The target is the YolD-like protein of Alicyclobacillus acidocaldarius.

Target sequence: MMLPEHRELMAQLQRERSRRKPPMLTEERMAELQYTLCEAIHEERAVRVTVFTPERDVVLVGRVPVHGRELRVRTTGGERVVRLDDVIGIE

Starting nanobody, numbered sequentially: QVQLVESGGGVVQTGDSLMLSCTVSGHTLSNSAMGWFRQTPRKQREFVAAINGGRRSTIYGNSVKGRFTVSRDNAKNMVYLRMNSLKPEDTAVYFCAVIKEDFSILILEELYDYWGQGTQVTVSS

Co-folded model of the target and the binder:
Amino acid sequence: MMLPEHRELMAQLQRERSRRKPPMLTEERMAELQYTLCEAIHEERAVRVTVFTPERDVVLVGRVPVHGRELRVRTTGGERVVRLDDVIGIE
Amino acid sequence: QVQLVESGGGVVQTGDSLMLSCTVSGHTLSNSAMGWFRQTPRKQREFVAAINGGRRSTIYGNSVKGRFTVSRDNAKNMVYLRMNSLKPEDTAVYFCAVIKEDFSILILEELYDYWGQGTQVTVSS
Repeated sequence: MMLPEHRELMAQLQRERSRRKPPMLTEERMAELQYTLCEAIHEERAVRVTVFTPERDVVLVGRVPVHGRELRVRTTGGERVVRLDDVIGIE
Repeated sequence: QVQLVESGGGVVQTGDSLMLSCTVSGHTLSNSAMGWFRQTPRKQREFVAAINGGRRSTIYGNSVKGRFTVSRDNAKNMVYLRMNSLKPEDTAVYFCAVIKEDFSILILEELYDYWGQGTQVTVSS
């Protein structure tokens, strides 16, 4: 029988092992993401944005104005605000 | 009171090289991202090159890639732009800019907190 504090430690270690982590983009992929984002903003073109979350990747489609360090994705269902740091793909 | 002062501009001929410098005062560059932009009278301001903070990753505008090199010297609190194989299309006022903190997206001028006054580069035919 495990002590309560030992049980809690083991649960914490398990959560850390299974927690999703942001992908490390190559310099080439990061450059392409930036070029596509800049082009989309200037052309006011809708894009497909892939956003990292700890649970799962989220895909948003729409125009992408930038305000500070946030991307405001204007979808047909409304505006979604995401952090630029969490954007892992744009096409 | 953060100040950015560009230097090294001038008049050169097609094919020449030139190096711009940007001296930063009032802010320590150690983790800041740094960028270069340029402006002509007929066009909107254009991204030229940038280098992020402690990782020293670089990104270049498509029109200058392969010809220009951005670098930094944190000890001197300076950033540089080496421009090779200059063309008349490179004629512009060149601005240095800083994002106060490191950031992975460097190409958008809206992210830059501090700007210099600019230095003129003129490339003759």

All structures and binding effects described here are computed predictions, with no laboratory test behind them.

## Position 104

What happens with lysine in place of the binder's Ser104, in CDR3? The modelled interface improves, and this candidate becomes the reference. Lysine keeps serine's backbone hydrogen bond to the target's Gln34, and also rests against target Asp85 and bonds to its backbone. Its longer reach may explain the gain.

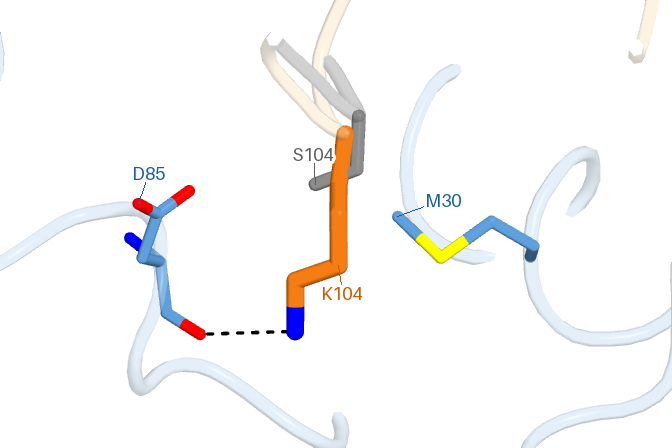
Lysine in place of Ser104 near target Met30 and Asp85, with the old side chain gray, the new orange and the target blue. Throughout, dashed lines are the polar contacts of just the one model drawn; the text counts only contacts that most of the models share.

## Position 111

How does tyrosine fare in place of Leu111, also in CDR3? The modelled interface deteriorates sharply. Leucine lies against the target's Arg69 and Leu84, whereas tyrosine touches Gly68 and hydrogen-bonds to its backbone. Binder residues Phe103 and Leu108 each lose a contact too, suggesting that the ring disturbs the loop's fit.

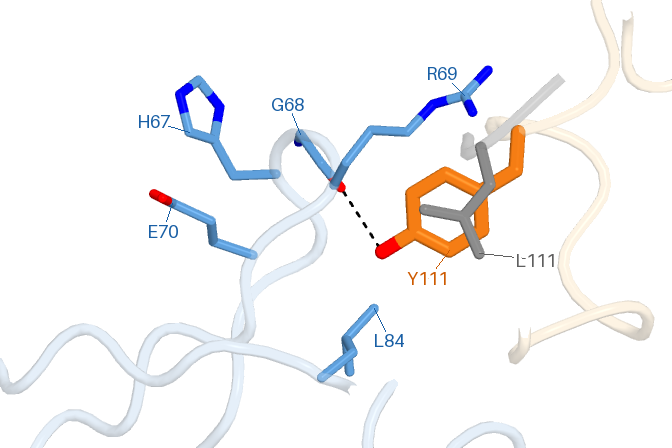
Tyrosine in place of Leu111, near target Gly68, Arg69 and Leu84.

## Position 56

Does glycine in place of Arg56, in CDR2, matter? The modelled interface holds steady, and the reference stays. Neither residue makes lasting contact with the target, so the long, charged side chain appears dispensable.

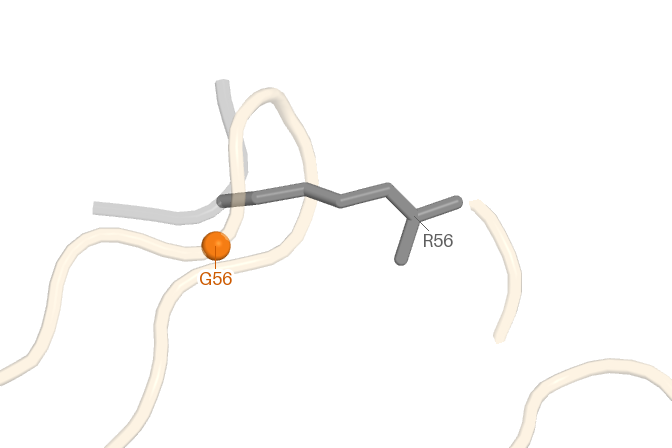
Glycine in place of Arg56, with no target residue close enough to draw.

## Position 57

What about alanine in place of the neighbouring Ser57? This leaves the modelled interface much as it was. Serine hydrogen-bonds to the target's Glu27 in the starting design, but only grazes it in the reference, as does alanine. The hydroxyl seems to contribute little.

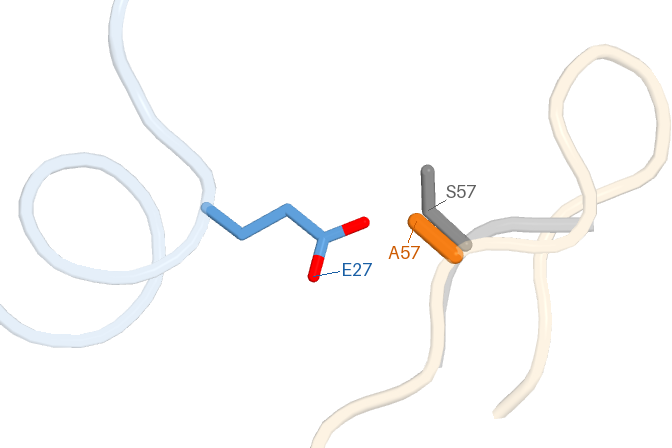
Alanine in place of Ser57, beside target Glu27.

## An amide at 57

And asparagine in place of Ser57? The modelled interface is essentially unchanged. Although an amide can donate hydrogen bonds, this one finds no steady partner, and the faint contact with the target's Glu27 disappears at no apparent cost.

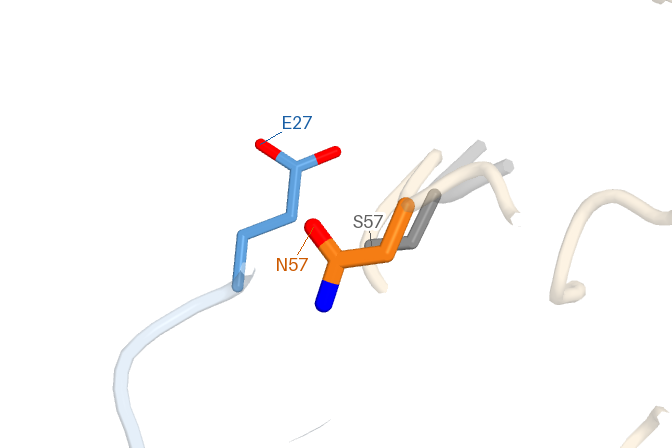
Asparagine in place of Ser57, with target Glu27.

## Positions 99 and 108

What follows from phenylalanine in place of Ile99 together with isoleucine in place of Leu108, both in CDR3? The modelled interface deteriorates. Phenylalanine presses on the target's Arg69, which Ile99 only brushes. Leu108 covers Leu37, Cys38 and Ile41 on a target helix, but isoleucine misses Ile41. That loss could matter, though the two changes cannot be separated.

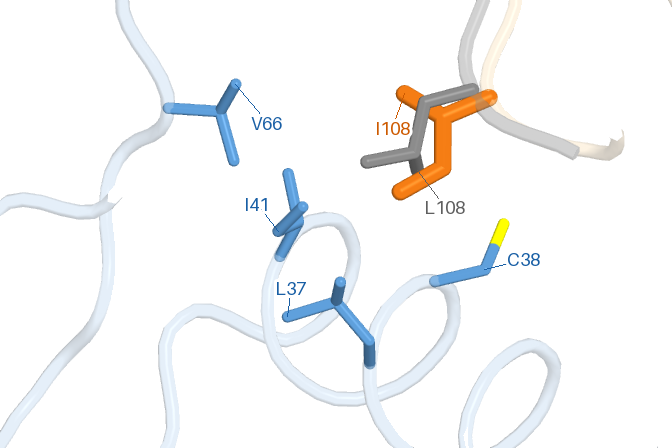
Isoleucine in place of Leu108, among target Leu37, Cys38, Ile41 and Val66.

## Valine at 108

How does valine do in place of Leu108, with nothing else changed? Here the modelled interface deteriorates. Valine touches the target's Val66 but gives up Leu37, Cys38 and Ile41, and the binder's Asp113 loses its salt bridge to target Arg69. Valine is probably too short for this hydrophobic patch.

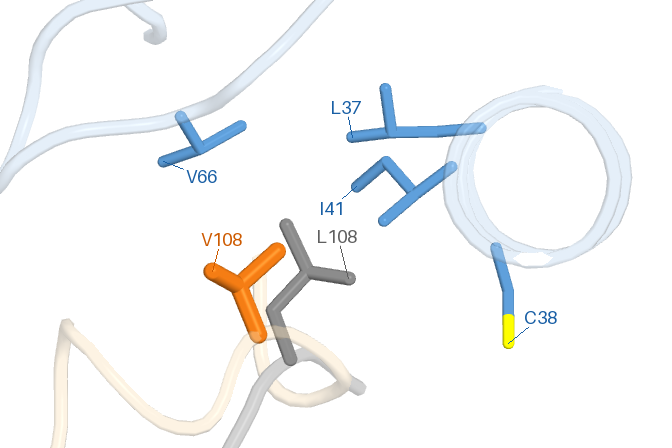
Valine in place of Leu108, with target Leu37, Cys38, Ile41 and Val66.

## Position 105

What does glutamate do in place of CDR3's Ile105? The modelled interface deteriorates severely, and the binder cannot be placed with confidence. Isoleucine sits against the target's Gln34, near Met30, Leu37 and Leu84. A charge would plausibly be costly to bury in such oily surroundings.

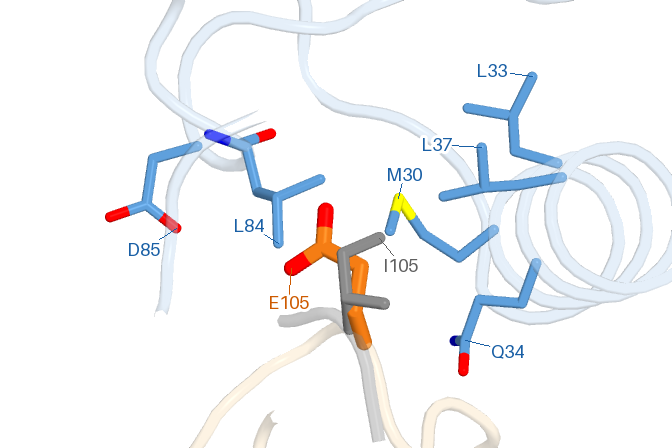
Glutamate in place of Ile105, near target Met30, Gln34, Leu37 and Leu84.

## Methionine at 108

Where does methionine in place of Leu108 leave us? The modelled interface stays about level, so leucine remains. Methionine keeps the target's Cys38 and Ile41 and trades Leu37 for Val66. A flexible, nonpolar chain with enough reach seems to serve equally well.

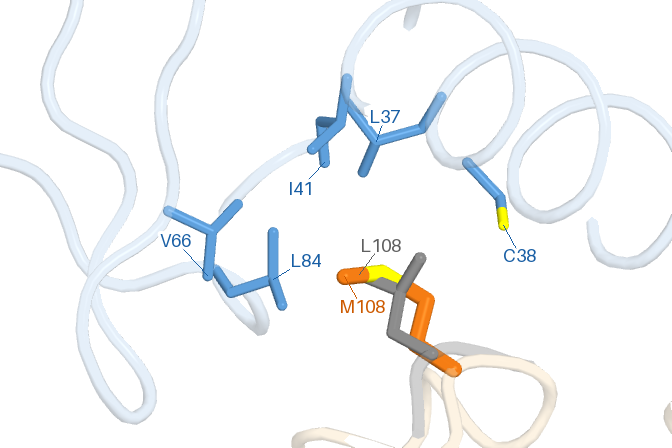
Methionine in place of Leu108, near target Cys38, Ile41 and Val66.

## Leucine at 57

What comes of leucine in place of Ser57? The modelled interface deteriorates. Leucine makes fuller contact with the target's Glu27 than serine does, while the binder's Leu108 loses target Leu37. Since alanine and asparagine are tolerated, the trouble may be hydrophobic bulk against a charged residue.

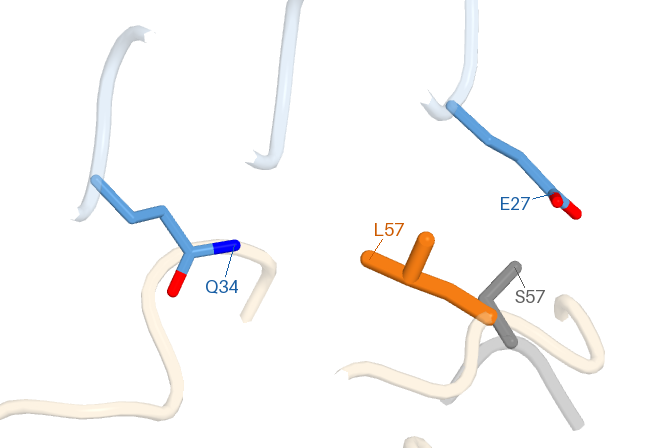
Leucine in place of Ser57, with target Glu27 and Gln34.

## Positions 53 and 55

What if CDR2 takes alanine in place of Gly53 and glycine in place of Arg55? The modelled interface improves, and both changes join Lys104 in the new reference. Neither position steadily touches the target, before or after. Elsewhere, the binder's Glu101 gains a backbone hydrogen bond to target Arg69, while its Asp113 loses the salt bridge there and its Leu111 leaves target Leu84. These shifts do not clearly explain the gain, and neither change can be credited alone.

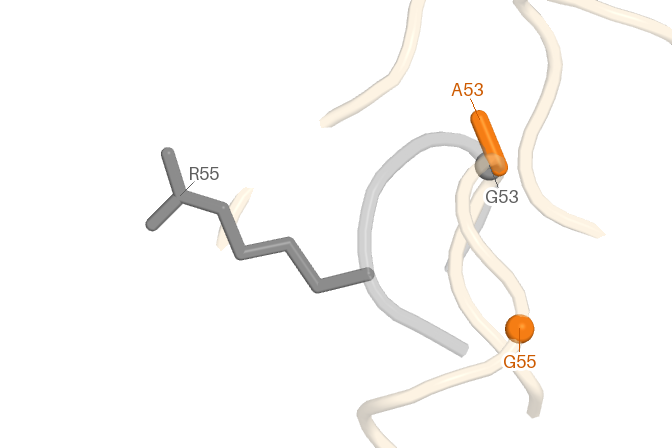
Alanine in place of Gly53 and glycine in place of Arg55, with the old binder laid onto the new pose and no target residue close enough to draw.

## Positions 59 and 103

How do threonine in place of CDR2's Ile59 and tyrosine in place of CDR3's Phe103 fare together? The modelled interface deteriorates greatly. Ile59 lies across the target's Ala31, Gln34 and Tyr35, whereas threonine merely skims Tyr35. Phe103 meets target Arg69, Leu84 and Asp85; tyrosine adds a hydrogen bond to Asp85 but loses Leu84. Lost nonpolar contact at either site could be responsible.

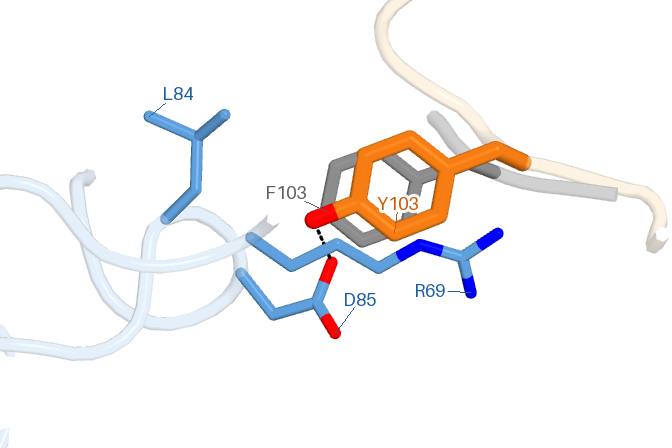
Tyrosine in place of Phe103, with target Arg69, Leu84 and Asp85.

## Valine at 59

What about valine alone in place of Ile59? The modelled interface deteriorates. One carbon shorter, valine only brushes the target's Ala31, Gln34 and Tyr35. Polar contacts rearrange elsewhere, including a new salt bridge from binder Glu101 to target Arg69, but apparently cannot offset the looser fit.

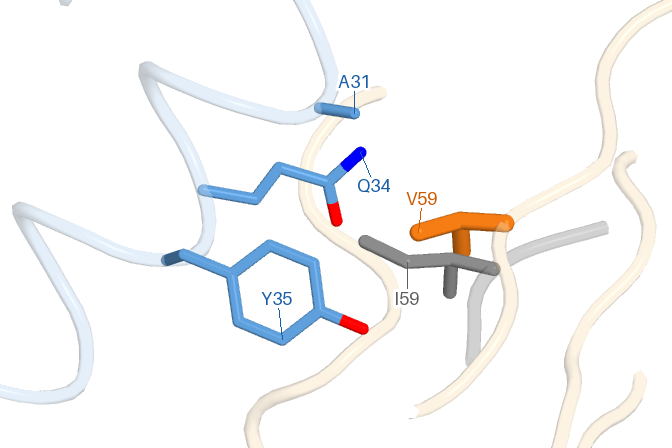
Valine in place of Ile59, facing target Ala31, Gln34 and Tyr35.

## Positions 103 and 105

What results from threonine in place of Phe103 with leucine in place of Ile105? The modelled interface deteriorates steeply. Threonine replaces the ring's broad contact with a hydrogen bond to the target's Asp85. Leucine keeps target Gln34 and Leu84 but misses Met30, which isoleucine reaches in this reference. Losing the ring is a plausible cause, though neither change is tested alone.

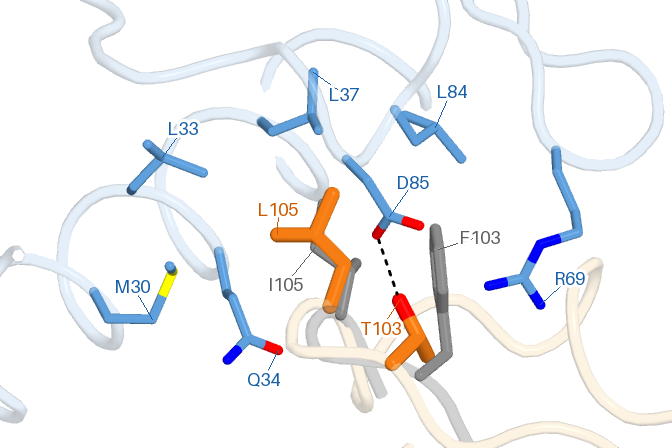
Threonine in place of Phe103 and leucine in place of Ile105, near target Met30, Gln34, Arg69, Leu84 and Asp85.

## Position 101

Does proline in place of Glu101, in CDR3, make a difference? The modelled interface barely moves, and glutamate stays. Proline preserves the backbone hydrogen bond to the target's Arg69 and also leans against that residue. The backbone therefore seems to matter more here than the charge.

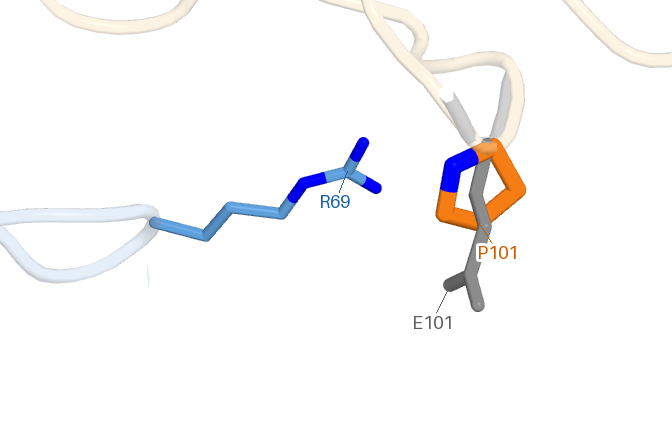
Proline in place of Glu101, beside target Arg69.

## Arginine at 108

What happens with arginine in place of Leu108? The modelled interface deteriorates drastically, leaving no reliable binding arrangement. Arginine has length, like methionine, but its charged tip is presumably ill suited to the target's Leu37, Cys38 and Ile41, which leucine covers.

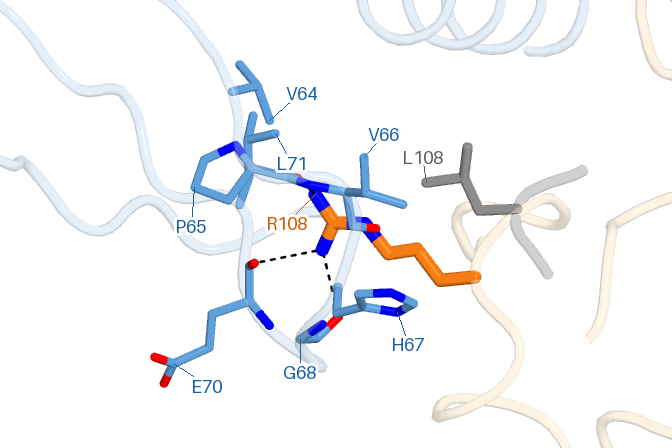
Arginine in place of Leu108, near target Val64, Val66, His67 and Leu71.

## Glutamate at 111

How does glutamate in place of Leu111 turn out? A large deterioration of the modelled interface follows, and the binder's position becomes uncertain. Leucine rests on the target's Arg69, which might seem to invite an acid. Taken with the tyrosine candidate, the result suggests that this spot prefers a compact, nonpolar side chain.

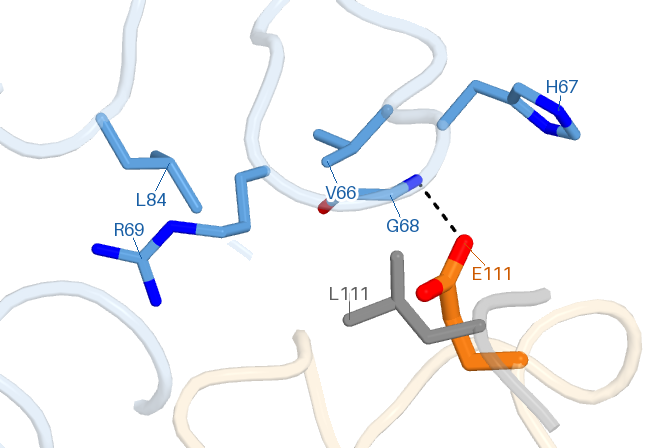
Glutamate in place of Leu111, near target Val66, Arg69 and Leu84.

## Positions 102 and 107

What do serine in place of Asp102 and threonine in place of Ile107 do to CDR3? The modelled interface deteriorates heavily, with no dependable placement. Asp102 only grazes the target's Arg69, while Ile107 nestles against target Gln34, Tyr35 and Cys38 and bonds to Gln34 through its backbone. The smaller, polar threonine is the likelier cause, but the pairing leaves that open.

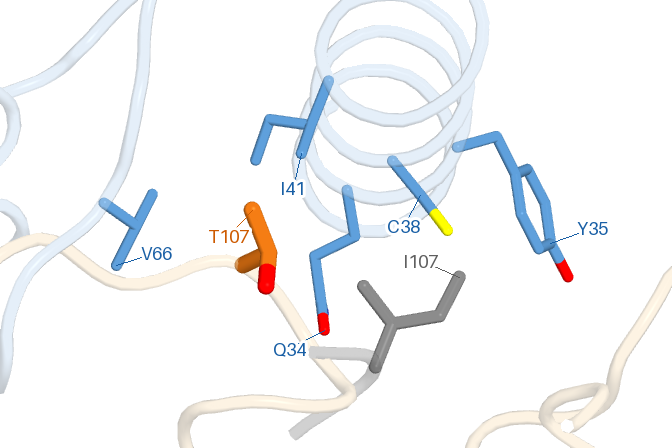
Threonine in place of Ile107, laid onto the earlier design's pose near target Gln34, Tyr35 and Cys38.

## Tyrosine at 107

And tyrosine alone in place of Ile107? Again the modelled interface deteriorates sharply, and no trustworthy arrangement emerges. Isoleucine's space among the target's Gln34, Tyr35 and Cys38 may be too tight for a large ring with a polar tip.

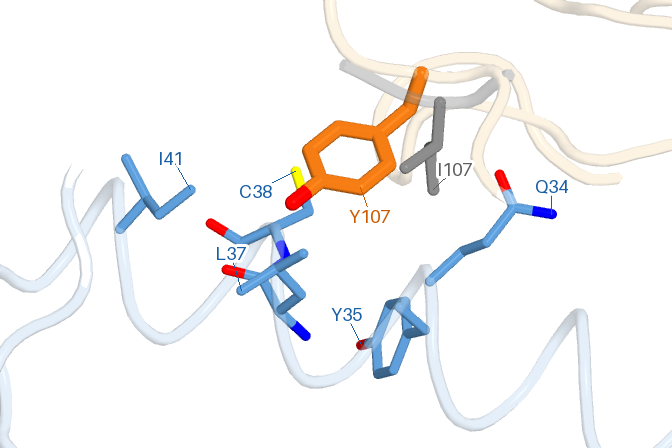
Tyrosine in place of Ile107, with target Gln34, Tyr35 and Cys38.

## What the predictions favor

The best design carries alanine in place of Gly53, glycine in place of Arg55 and lysine in place of Ser104. Its modelled interface improves greatly on the start, although confidence in that interface is only moderate.

Final sequence: QVQLVESGGGVVQTGDSLMLSCTVSGHTLSNSAMGWFRQTPRKQREFVAAINAGGRSTIYGNSVKGRFTVSRDNAKNMVYLRMNSLKPEDTAVYFCAVIKEDFKILILEELYDYWGQGTQVTVSS

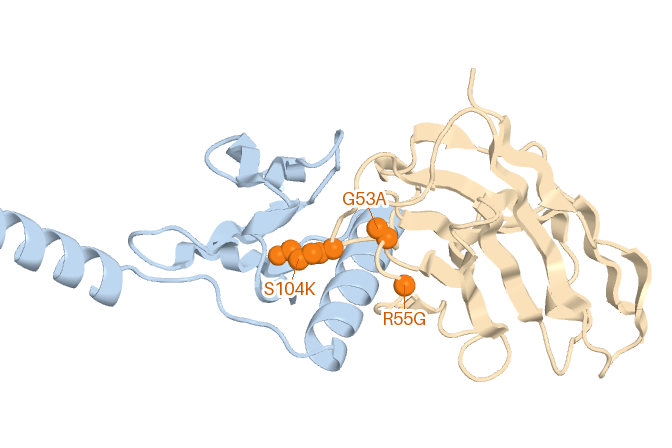
The final complex, with the target pale blue, the binder pale orange and side chains that differ from the start as orange spheres.

The predictions favor closely fitted nonpolar side chains along the target helix from Met30 to Ile41: isoleucine at binder positions 59, 105 and 107, and leucine or methionine at 108. Beside the helix, the binder's Phe103 covers target Arg69, Leu84 and Asp85, and its Leu111 rests on Arg69.

Backbone hydrogen bonds tie binder residues 104, 106 and 107 to target Gln34, framework Tyr60 to target Tyr35, and binder Glu101 to target Arg69. Lysine is favored over serine at 104, though in the final model it lies against target Met30 rather than Asp85. Alanine at 53 and glycine at 55 are favored as a pair, without direct contact.

The models argue against charge at binder positions 105, 108 and 111, shorter side chains at 59 and 108, tyrosine at 107 or 111, and leucine at 57. In these candidates, a new hydrogen bond does not appear to repay the loss of snug nonpolar contact.